Engineer: The target is an AsnC family transcriptional regulator from Celeribacter persicus, possibly a single domain of it: MTQSTYIRRLERLRKTGIVKTIREEVDWRALGYAVEVSLRITLDKTEPRAFDEFIASAREVPEVISIGTFLGRVDARLLVIARNMADYQRIYRDKILTLPHMTDIEALMQVATIKDSQSVPL

The starting antibody Fv is: VH: DVQLQESGPGLVKPSQSLSLTCTVTGYSITKIFPWNWIRQFPGNKLEWMGYIVNERVISYNPSLKSRISITRDTSKNQFFLQLNSVTTEDTATYYCAILRGSKDYWGQGTLVTVSA VL: DIVLTQSPTIMSVSPGEKVTLTCSASSSVRTSTLYWYQQKPGSSPKVWIYSTSNLASGVPARFSGSGSGTSYSLTISSMEAEDAASYFCLQLSDGINTFGGGTKLELK

Modelled complex:
Amino acid sequence: MTQSTYIRRLERLRKTGIVKTIREEVDWRALGYAVEVSLRITLDKTEPRAFDEFIASAREVPEVISIGTFLGRVDARLLVIARNMADYQRIYRDKILTLPHMTDIEALMQVATIKDSQSVPL
Amino acid sequence: DVQLQESGPGLVKPSQSLSLTCTVTGYSITKIFPWNWIRQFPGNKLEWMGYIVNERVISYNPSLKSRISITRDTSKNQFFLQLNSVTTEDTATYYCAILRGSKDYWGQGTLVTVSA
Amino acid sequence: DIVLTQSPTIMSVSPGEKVTLTCSASSSVRTSTLYWYQQKPGSSPKVWIYSTSNLASGVPARFSGSGSGTSYSLTISSMEAEDAASYFCLQLSDGINTFGGGTKLELK
Repeated sequence: MTQSTYIRRLERLRKTGIVKTIREEVDWRALGYAVEVSLRITLDKTEPRAFDEFIASAREVPEVISIGTFLGRVDARLLVIARNMADYQRIYRDKILTLPHMTDIEALMQVATIKDSQSVPL
Repeated sequence: DVQLQESGPGLVKPSQSLSLTCTVTGYSITKIFPWNWIRQFPGNKLEWMGYIVNERVISYNPSLKSRISITRDTSKNQFFLQLNSVTTEDTATYYCAILRGSKDYWGQGTLVTVSA
Repeated sequence: DIVLTQSPTIMSVSPGEKVTLTCSASSSVRTSTLYWYQQKPGSSPKVWIYSTSNLASGVPARFSGSGSGTSYSLTISSMEAEDAASYFCLQLSDGINTFGGGTKLELK
């Protein structure tokens, strides 16, 4: 596949909305981070300061490498990396459970990567 | 409408185990939060004893680590404190609590006296 | 292991006076995990200030909190009779919660 053909396929995928962005992704596993956890967060909806205070605090956690926000039952998603499960448990206890205004946390532990297509399908 | 209520024996003999139950209503104990035990000694000093989030995430005060166990029963919406080998120095009011943000919840406390 | 020291153990204050309660930590504590609790006799402790400076719901505006590192304070701009209580600081670090020894605030 030529480079120009690859670029044209990429642009078509962006125009259809299938691919919203192409970003270089850091291989955290190669850097020694063997654990990756997605946390789905529900915030206290009766506290008007909840969202801003939660986000400000979550941004200060180094092991949180991604923060997404949502409308619906789940208000935010945190992507947490750790070197191993003991390290994750320490991060969770010390840095995640202390975040303000959470009413629910759902943890999704990555067991295996079945497909990891960071490149654009062409 | 979240309520926590401590229950258990008010009197325990030295060298025995202290066992308390926290019954939670109005909120599911399966929520991923720290469910704490805290005690208050005569003279008002507070001591955090430990918490359970779930069976894989438990934290204990290092001063109690050899004697303490915190467990839960999700079918009854309860969590438990066990403190082994008690002495008269373990005489205190015991609270269960959720310690978070601008909204925490405490039980009303239960006095446990350790004496012969 | 972090130790929180509150001094004095008892403080007597006249109505209308400014009150400053202190909490000193043996090592640096994050402002996001520093709390203040109020307790009146016969009642369980109540969170009063969270994350160093945020007032819990229902706490009068005369209260404020500040600090960083090893030094934290709770301030009452003008003492009222209902403010007489015991006040405790709490920190959360490394999965361990630590209470200060408390200050009993009395009305003169």

Analyst: Every structure and outcome here is a prediction, and none rests on a binding measurement.

Engineer: Numbering sequentially along each chain, with H: for heavy, L: for light and no prefix for the target, what does L to I at position L:92 do?

Analyst: It is predicted to strengthen binding over the starting design, and becomes the reference. Both side chains pack against T98 from CDR-L3. Isoleucine branches nearer the backbone and may fit better, but the contacts alone don't explain the gain.

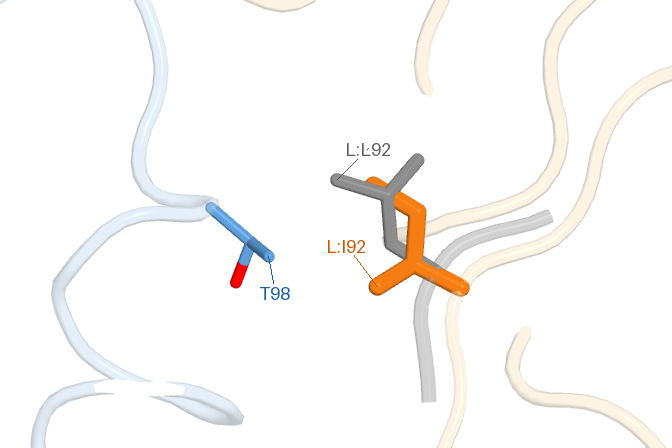
L to I at position L:92 beside T98, with the old side chain gray, the new one orange and target residues blue. Here and below, any dashes link polar atoms that lie close in one sampled model; only those that persist from model to model count as bonds in the text.

Engineer: What about Y to P at position L:50, N to Y at L:54 and I to T at L:92?

Analyst: Together they are predicted to weaken binding severely, so the reference stays. The framework residue L:Y50 hydrogen-bonds to and packs against E53 and H101, L:N54 grazes E53, and L:I92 rests on T98. The variant has no reliable docking. Proline cannot supply tyrosine's ring or hydroxyl, which makes it a suspect, though the replacements aren't separated.

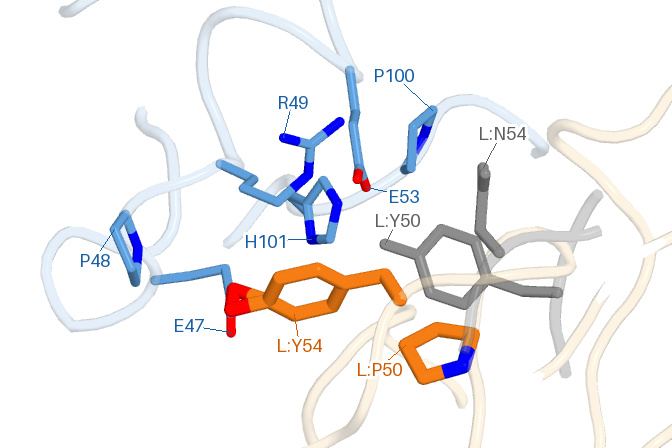
Y to P at position L:50 and N to Y at L:54, near R49, E53 and H101.

Engineer: Next come R to D at position L:30, Y to R at L:35 and A to V at L:56.

Analyst: This set is predicted to weaken binding sharply and is dropped. The originals only brush the target: L:R30 at D94 and K95, L:Y35 at T98, and L:A56 at R49. An aspartate near D94 could be repelled, but without a trustworthy model of the complex the cause is uncertain.

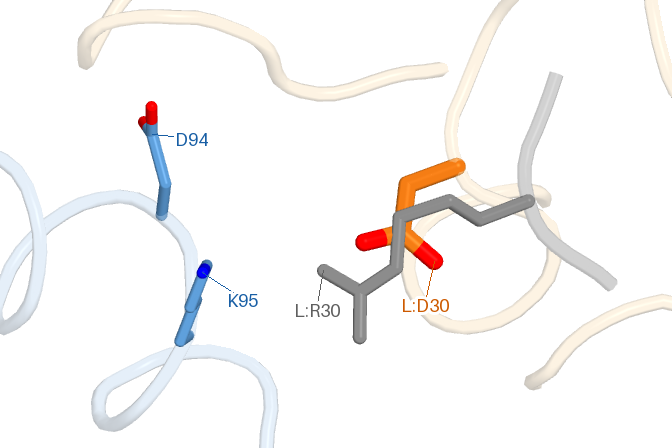
R to D at position L:30, with D94 and K95.

Engineer: And F to L at position H:33, S to R at H:102 and Y to P at L:50?

Analyst: Binding is again predicted to weaken greatly, and none is kept. H:F33 lies against M102, T103 and D104, H:S102 hydrogen-bonds to H101, and L:Y50 holds E53 and H101. No convincing arrangement emerges for the variant. Removing aromatic rings and enlarging a small polar residue could each contribute.

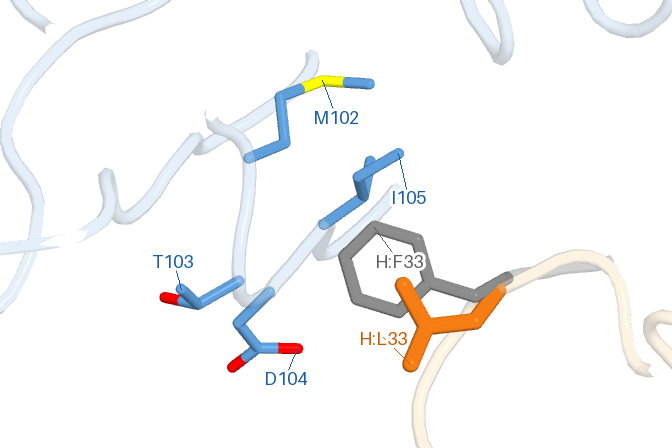
F to L at position H:33, overlaid on the reference pose near M102 through I105.

Engineer: How does G to M at position L:95 fare alone?

Analyst: It is predicted to weaken binding drastically, leaving the reference in place. The CDR-L3 glycine just skims R93 and D94, and the methionine variant cannot be placed with confidence. The loop may struggle to accommodate a side chain in this background.

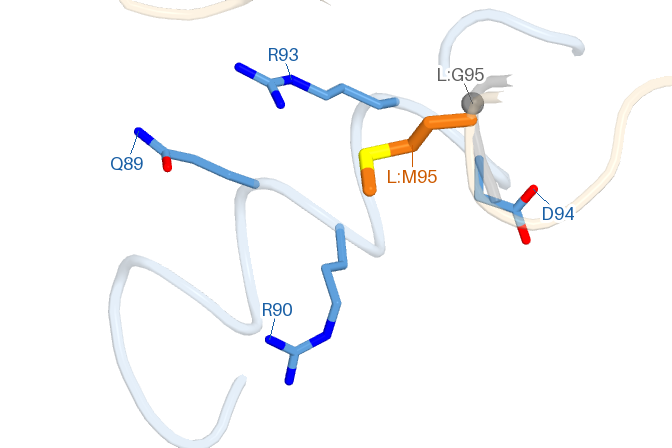
G to M at position L:95, with Q89, R90, R93 and D94.

Engineer: Take Y to R at position H:27, R to L at H:56 and G to P at L:95.

Analyst: The combination is predicted to weaken binding heavily and is set aside. H:Y27 hydrogen-bonds to the T103 backbone, while H:R56 grazes Q89 and L:G95 grazes R93 and D94. The variant's placement is unreliable. Losing the tyrosine or stiffening CDR-L3 with proline might be responsible.

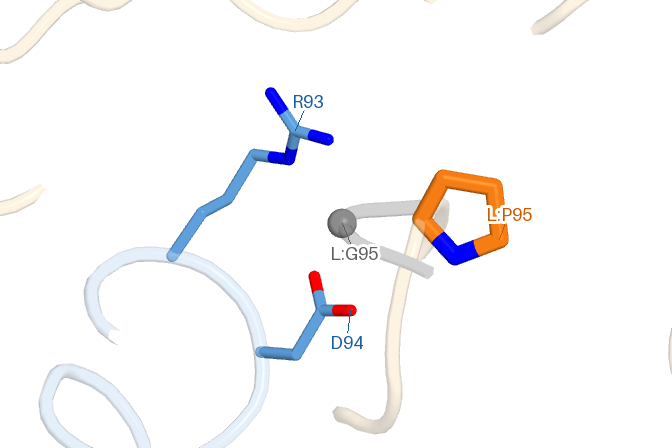
G to P at position L:95, beside R93 and D94.

Engineer: What follows from I to M at position H:32, N to R at L:54 and A to L at L:56?

Analyst: They are predicted to strengthen binding, and all enter the reference. In CDR-H1, H:M32 keeps the packing on Y92, trades I105 for A107 and adds a backbone hydrogen bond to Y92. In CDR-L2, L:R54 turns a glancing contact into packing and a salt bridge with the acidic E53, while L:L56 still only brushes R49. Elsewhere, H:F33 reaches I105, and hydrogen bonds link H:S102 to the H101 backbone and L:S57 to E47. No single replacement can take the credit.

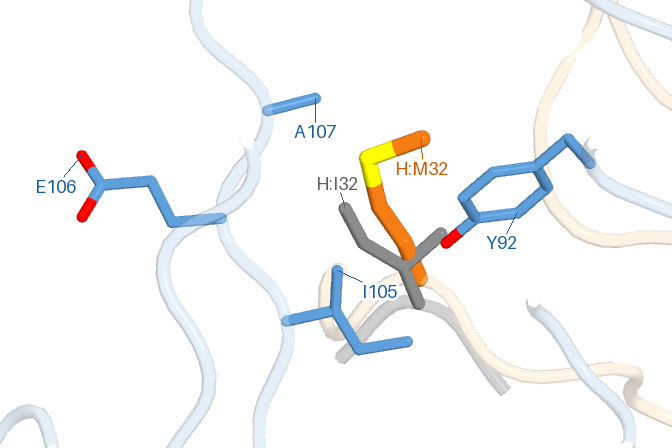
I to M at position H:32, with Y92, I105, E106 and A107.

Engineer: Now V to I at position H:53, R to N at L:54 and S to R at L:93.

Analyst: These are predicted to weaken binding, so the reference holds. H:I53 packs on Y92 and L97, which valine hardly reaches, and L:R93 grazes D94 as serine does. But neutral L:N54 gives up the packing and salt bridge with E53. That may outweigh the gains, which include new hydrogen bonds to R49 and D94.

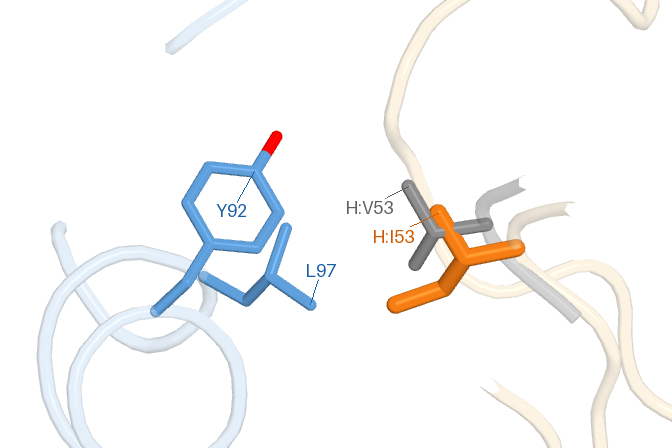
V to I at position H:53, beside Y92 and L97.

Engineer: How about V to F at position H:57, L to F at H:99 and G to M at L:95?

Analyst: This trio is predicted to strengthen binding and forms the new reference. In CDR-H2, the larger H:F57 adds Y92 to valine's packing on Q89 and R93. H:F99 just reaches R93, where leucine has no lasting contact. L:M95 now lies along Q89, R90 and R93, with a backbone hydrogen bond to D94. CDR-H3 gains a backbone pairing between H:G101 and L97, while losing hydrogen bonds to H101 and M102 and a salt bridge to D44. Since L:M95 fares so badly earlier, its effect apparently depends on the surrounding sequence.

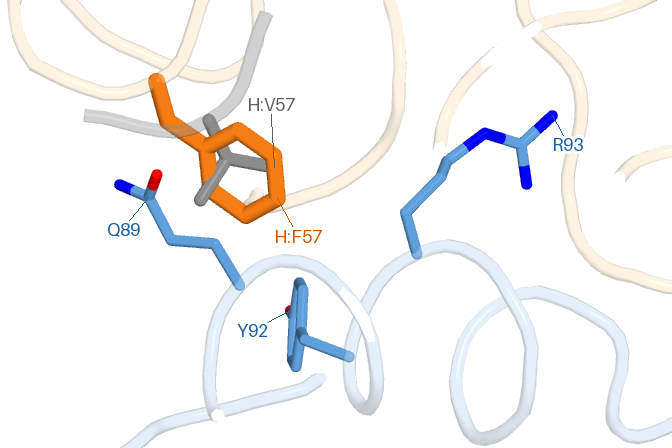
V to F at position H:57, with Q89, Y92 and R93.

Engineer: What does S to T at position L:57 do?

Analyst: Predicted binding is essentially unchanged, and serine stays. Either hydroxyl hydrogen-bonds to E47 and R49. The extra methyl seems to offer little, although H:P34 picks up packing on R93.

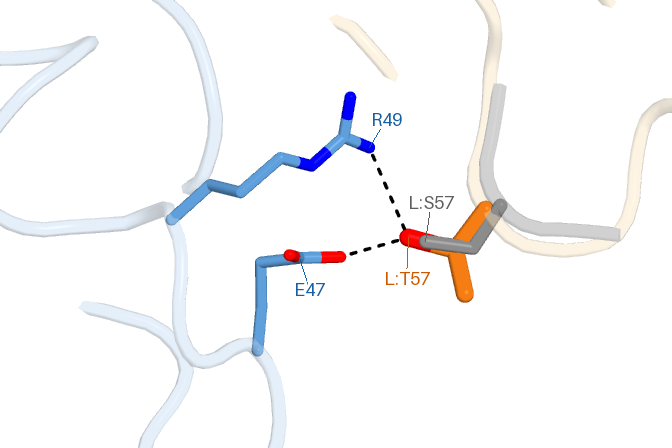
S to T at position L:57, with E47 and R49.

Engineer: And S to H at position L:93 with N to E at L:97?

Analyst: The pair is predicted to strengthen binding, and both join the reference. L:H93 still only skims D94, but L:E97 converts a hydrogen bond with R93 into a salt bridge. L:R30 also forms a salt bridge with D94, and H:P34 packs on R93 as H:F57 lets go of it. Better charge matching along this helix is a plausible reason, though neither replacement is isolated.

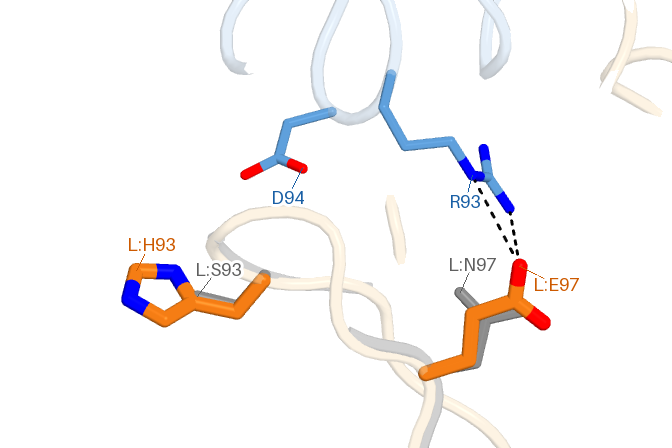
N to E at position L:97 and S to H at L:93, near R93 and D94.

Engineer: What happens with L to F at position L:56?

Analyst: It is predicted to weaken binding, so leucine remains. The ring loses leucine's light touch on R49 and finds no steady partner. L:R30 also ends up near the like-charged K95, which may add a penalty.

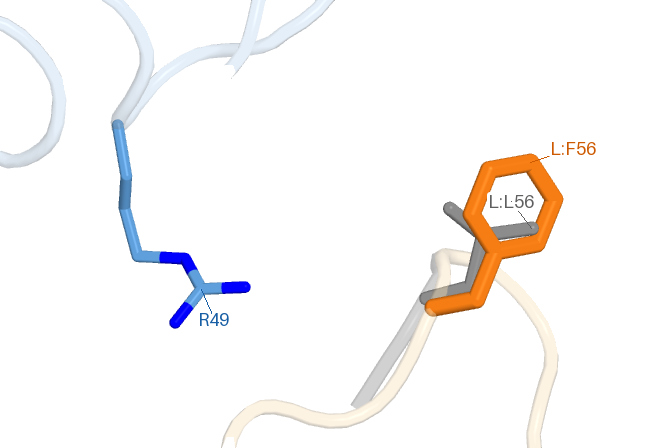
L to F at position L:56, with R49.

Engineer: And G to F at position H:101?

Analyst: That replacement is predicted to weaken binding and isn't retained. The ring packs along M102 through I105, but glycine's backbone pairing with L97 disappears. H:Y27 loses its hydrogen bond to T103, and H:K31 its packing and salt bridge with D104. The added bulk seems to displace more useful contacts than it makes.

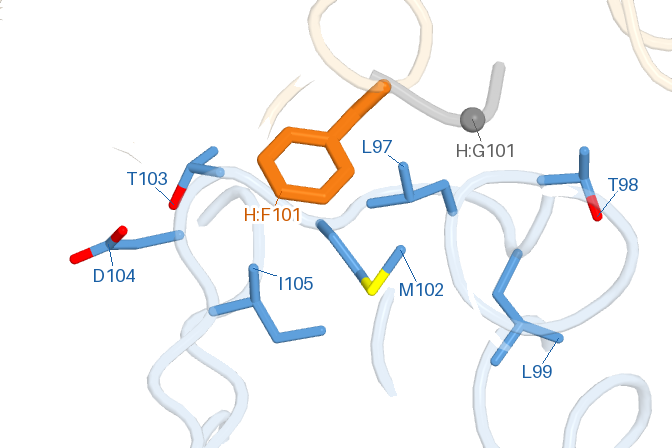
G to F at position H:101, with L97, T98, L99 and M102 through I105.

Engineer: Consider K to R at position H:31, F to Q at H:57 and S to H at H:102.

Analyst: Collectively they are predicted to weaken binding, and the reference stands. H:R31 preserves the packing and salt bridge with D104. H:H102 keeps serine's contacts with P100 and the H101 backbone, and adds packing on H101. However, H:Q57 retains Q89 but loses Y92, and L:Y50 comes off P100. The lost aromatic packing may explain the decline.

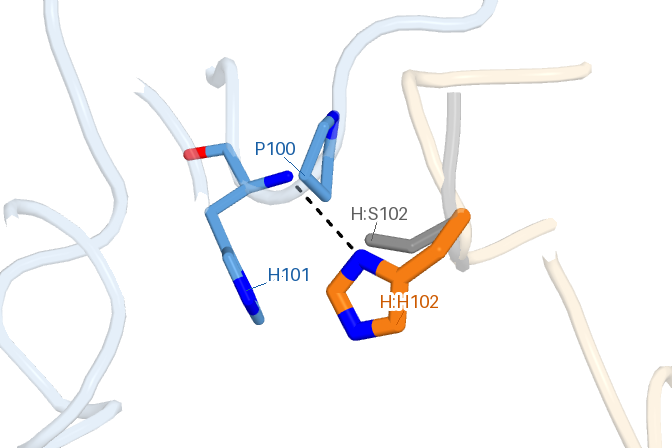
S to H at position H:102, beside P100 and H101.

Engineer: What about F to K at position H:57 by itself?

Analyst: It is predicted to weaken binding dramatically and is discarded. Phenylalanine rests against Q89 and Y92, whereas the lysine variant yields no dependable complex. A positive charge near R93 probably suits this spot much less than a nonpolar side chain.

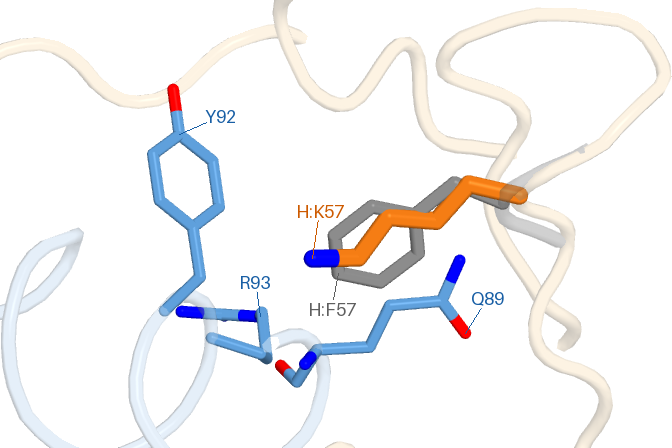
F to K at position H:57, overlaid on the reference pose near Q89, Y92 and R93.

Engineer: And S to E at position L:57 with I to Y at L:92?

Analyst: They are predicted to weaken binding substantially, so neither is kept. L:E57 exchanges hydrogen bonds to E47 and R49 for a negative charge close to E47. L:Y92 hydrogen-bonds to R93 and shifts its packing from R93 and D94 to R93 and T98, while L:R30 loses its salt bridge with D94. Repulsion and the broken bridge could both matter.

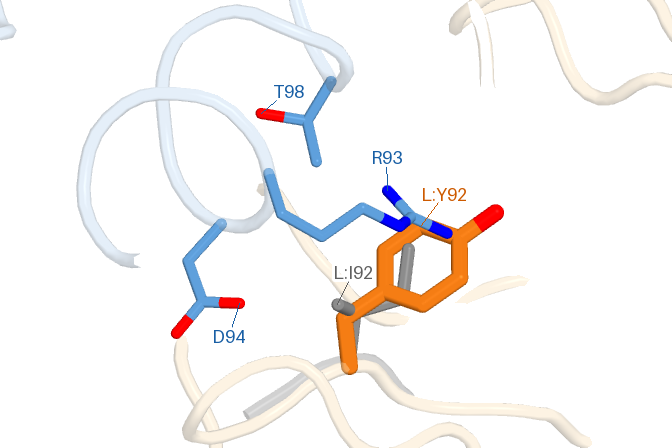
I to Y at position L:92, with R93, D94 and T98.

Engineer: Which design is best overall, and what does this target want?

Analyst: The best is the reference that gains L:H93 and L:E97, predicted to bind far more strongly than the start, with a confidently modelled interface: VH: DVQLQESGPGLVKPSQSLSLTCTVTGYSITKMFPWNWIRQFPGNKLEWMGYIVNERFISYNPSLKSRISITRDTSKNQFFLQLNSVTTEDTATYYCAIFRGSKDYWGQGTLVTVSA VL: DIVLTQSPTIMSVSPGEKVTLTCSASSSVRTSTLYWYQQKPGSSPKVWIYSTSRLLSGVPARFSGSGSGTSYSLTISSMEAEDAASYFCLQIHDMIETFGGGTKLELK

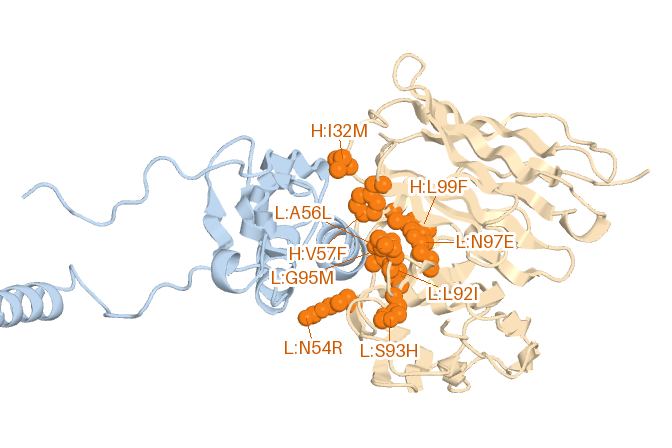
The final complex, with the target pale blue, the binder pale orange and side chains that differ from the start as orange spheres.

Analyst: Along the helix from Q89 to D94, the predictions favor nonpolar packing from H:F57, L:I92 and, in this background, L:M95, with H:M32 bonding to Y92 through the backbone. Complementary charges surround them: L:E97 with R93, L:D94 with R90, and L:R30 with D94.

From L97 to I105, they favor aromatic H:Y27 and H:F33, a positive H:31 facing D104, and glycine at H:101. Around E47, R49 and E53, they favor a small hydroxyl at L:57, tyrosine at L:50 and, tentatively, arginine at L:54.

They argue against lysine at H:57 and phenylalanine at H:101 or L:56. From combined replacements only, they also disfavor glutamate at L:57 and proline at L:50 or L:95.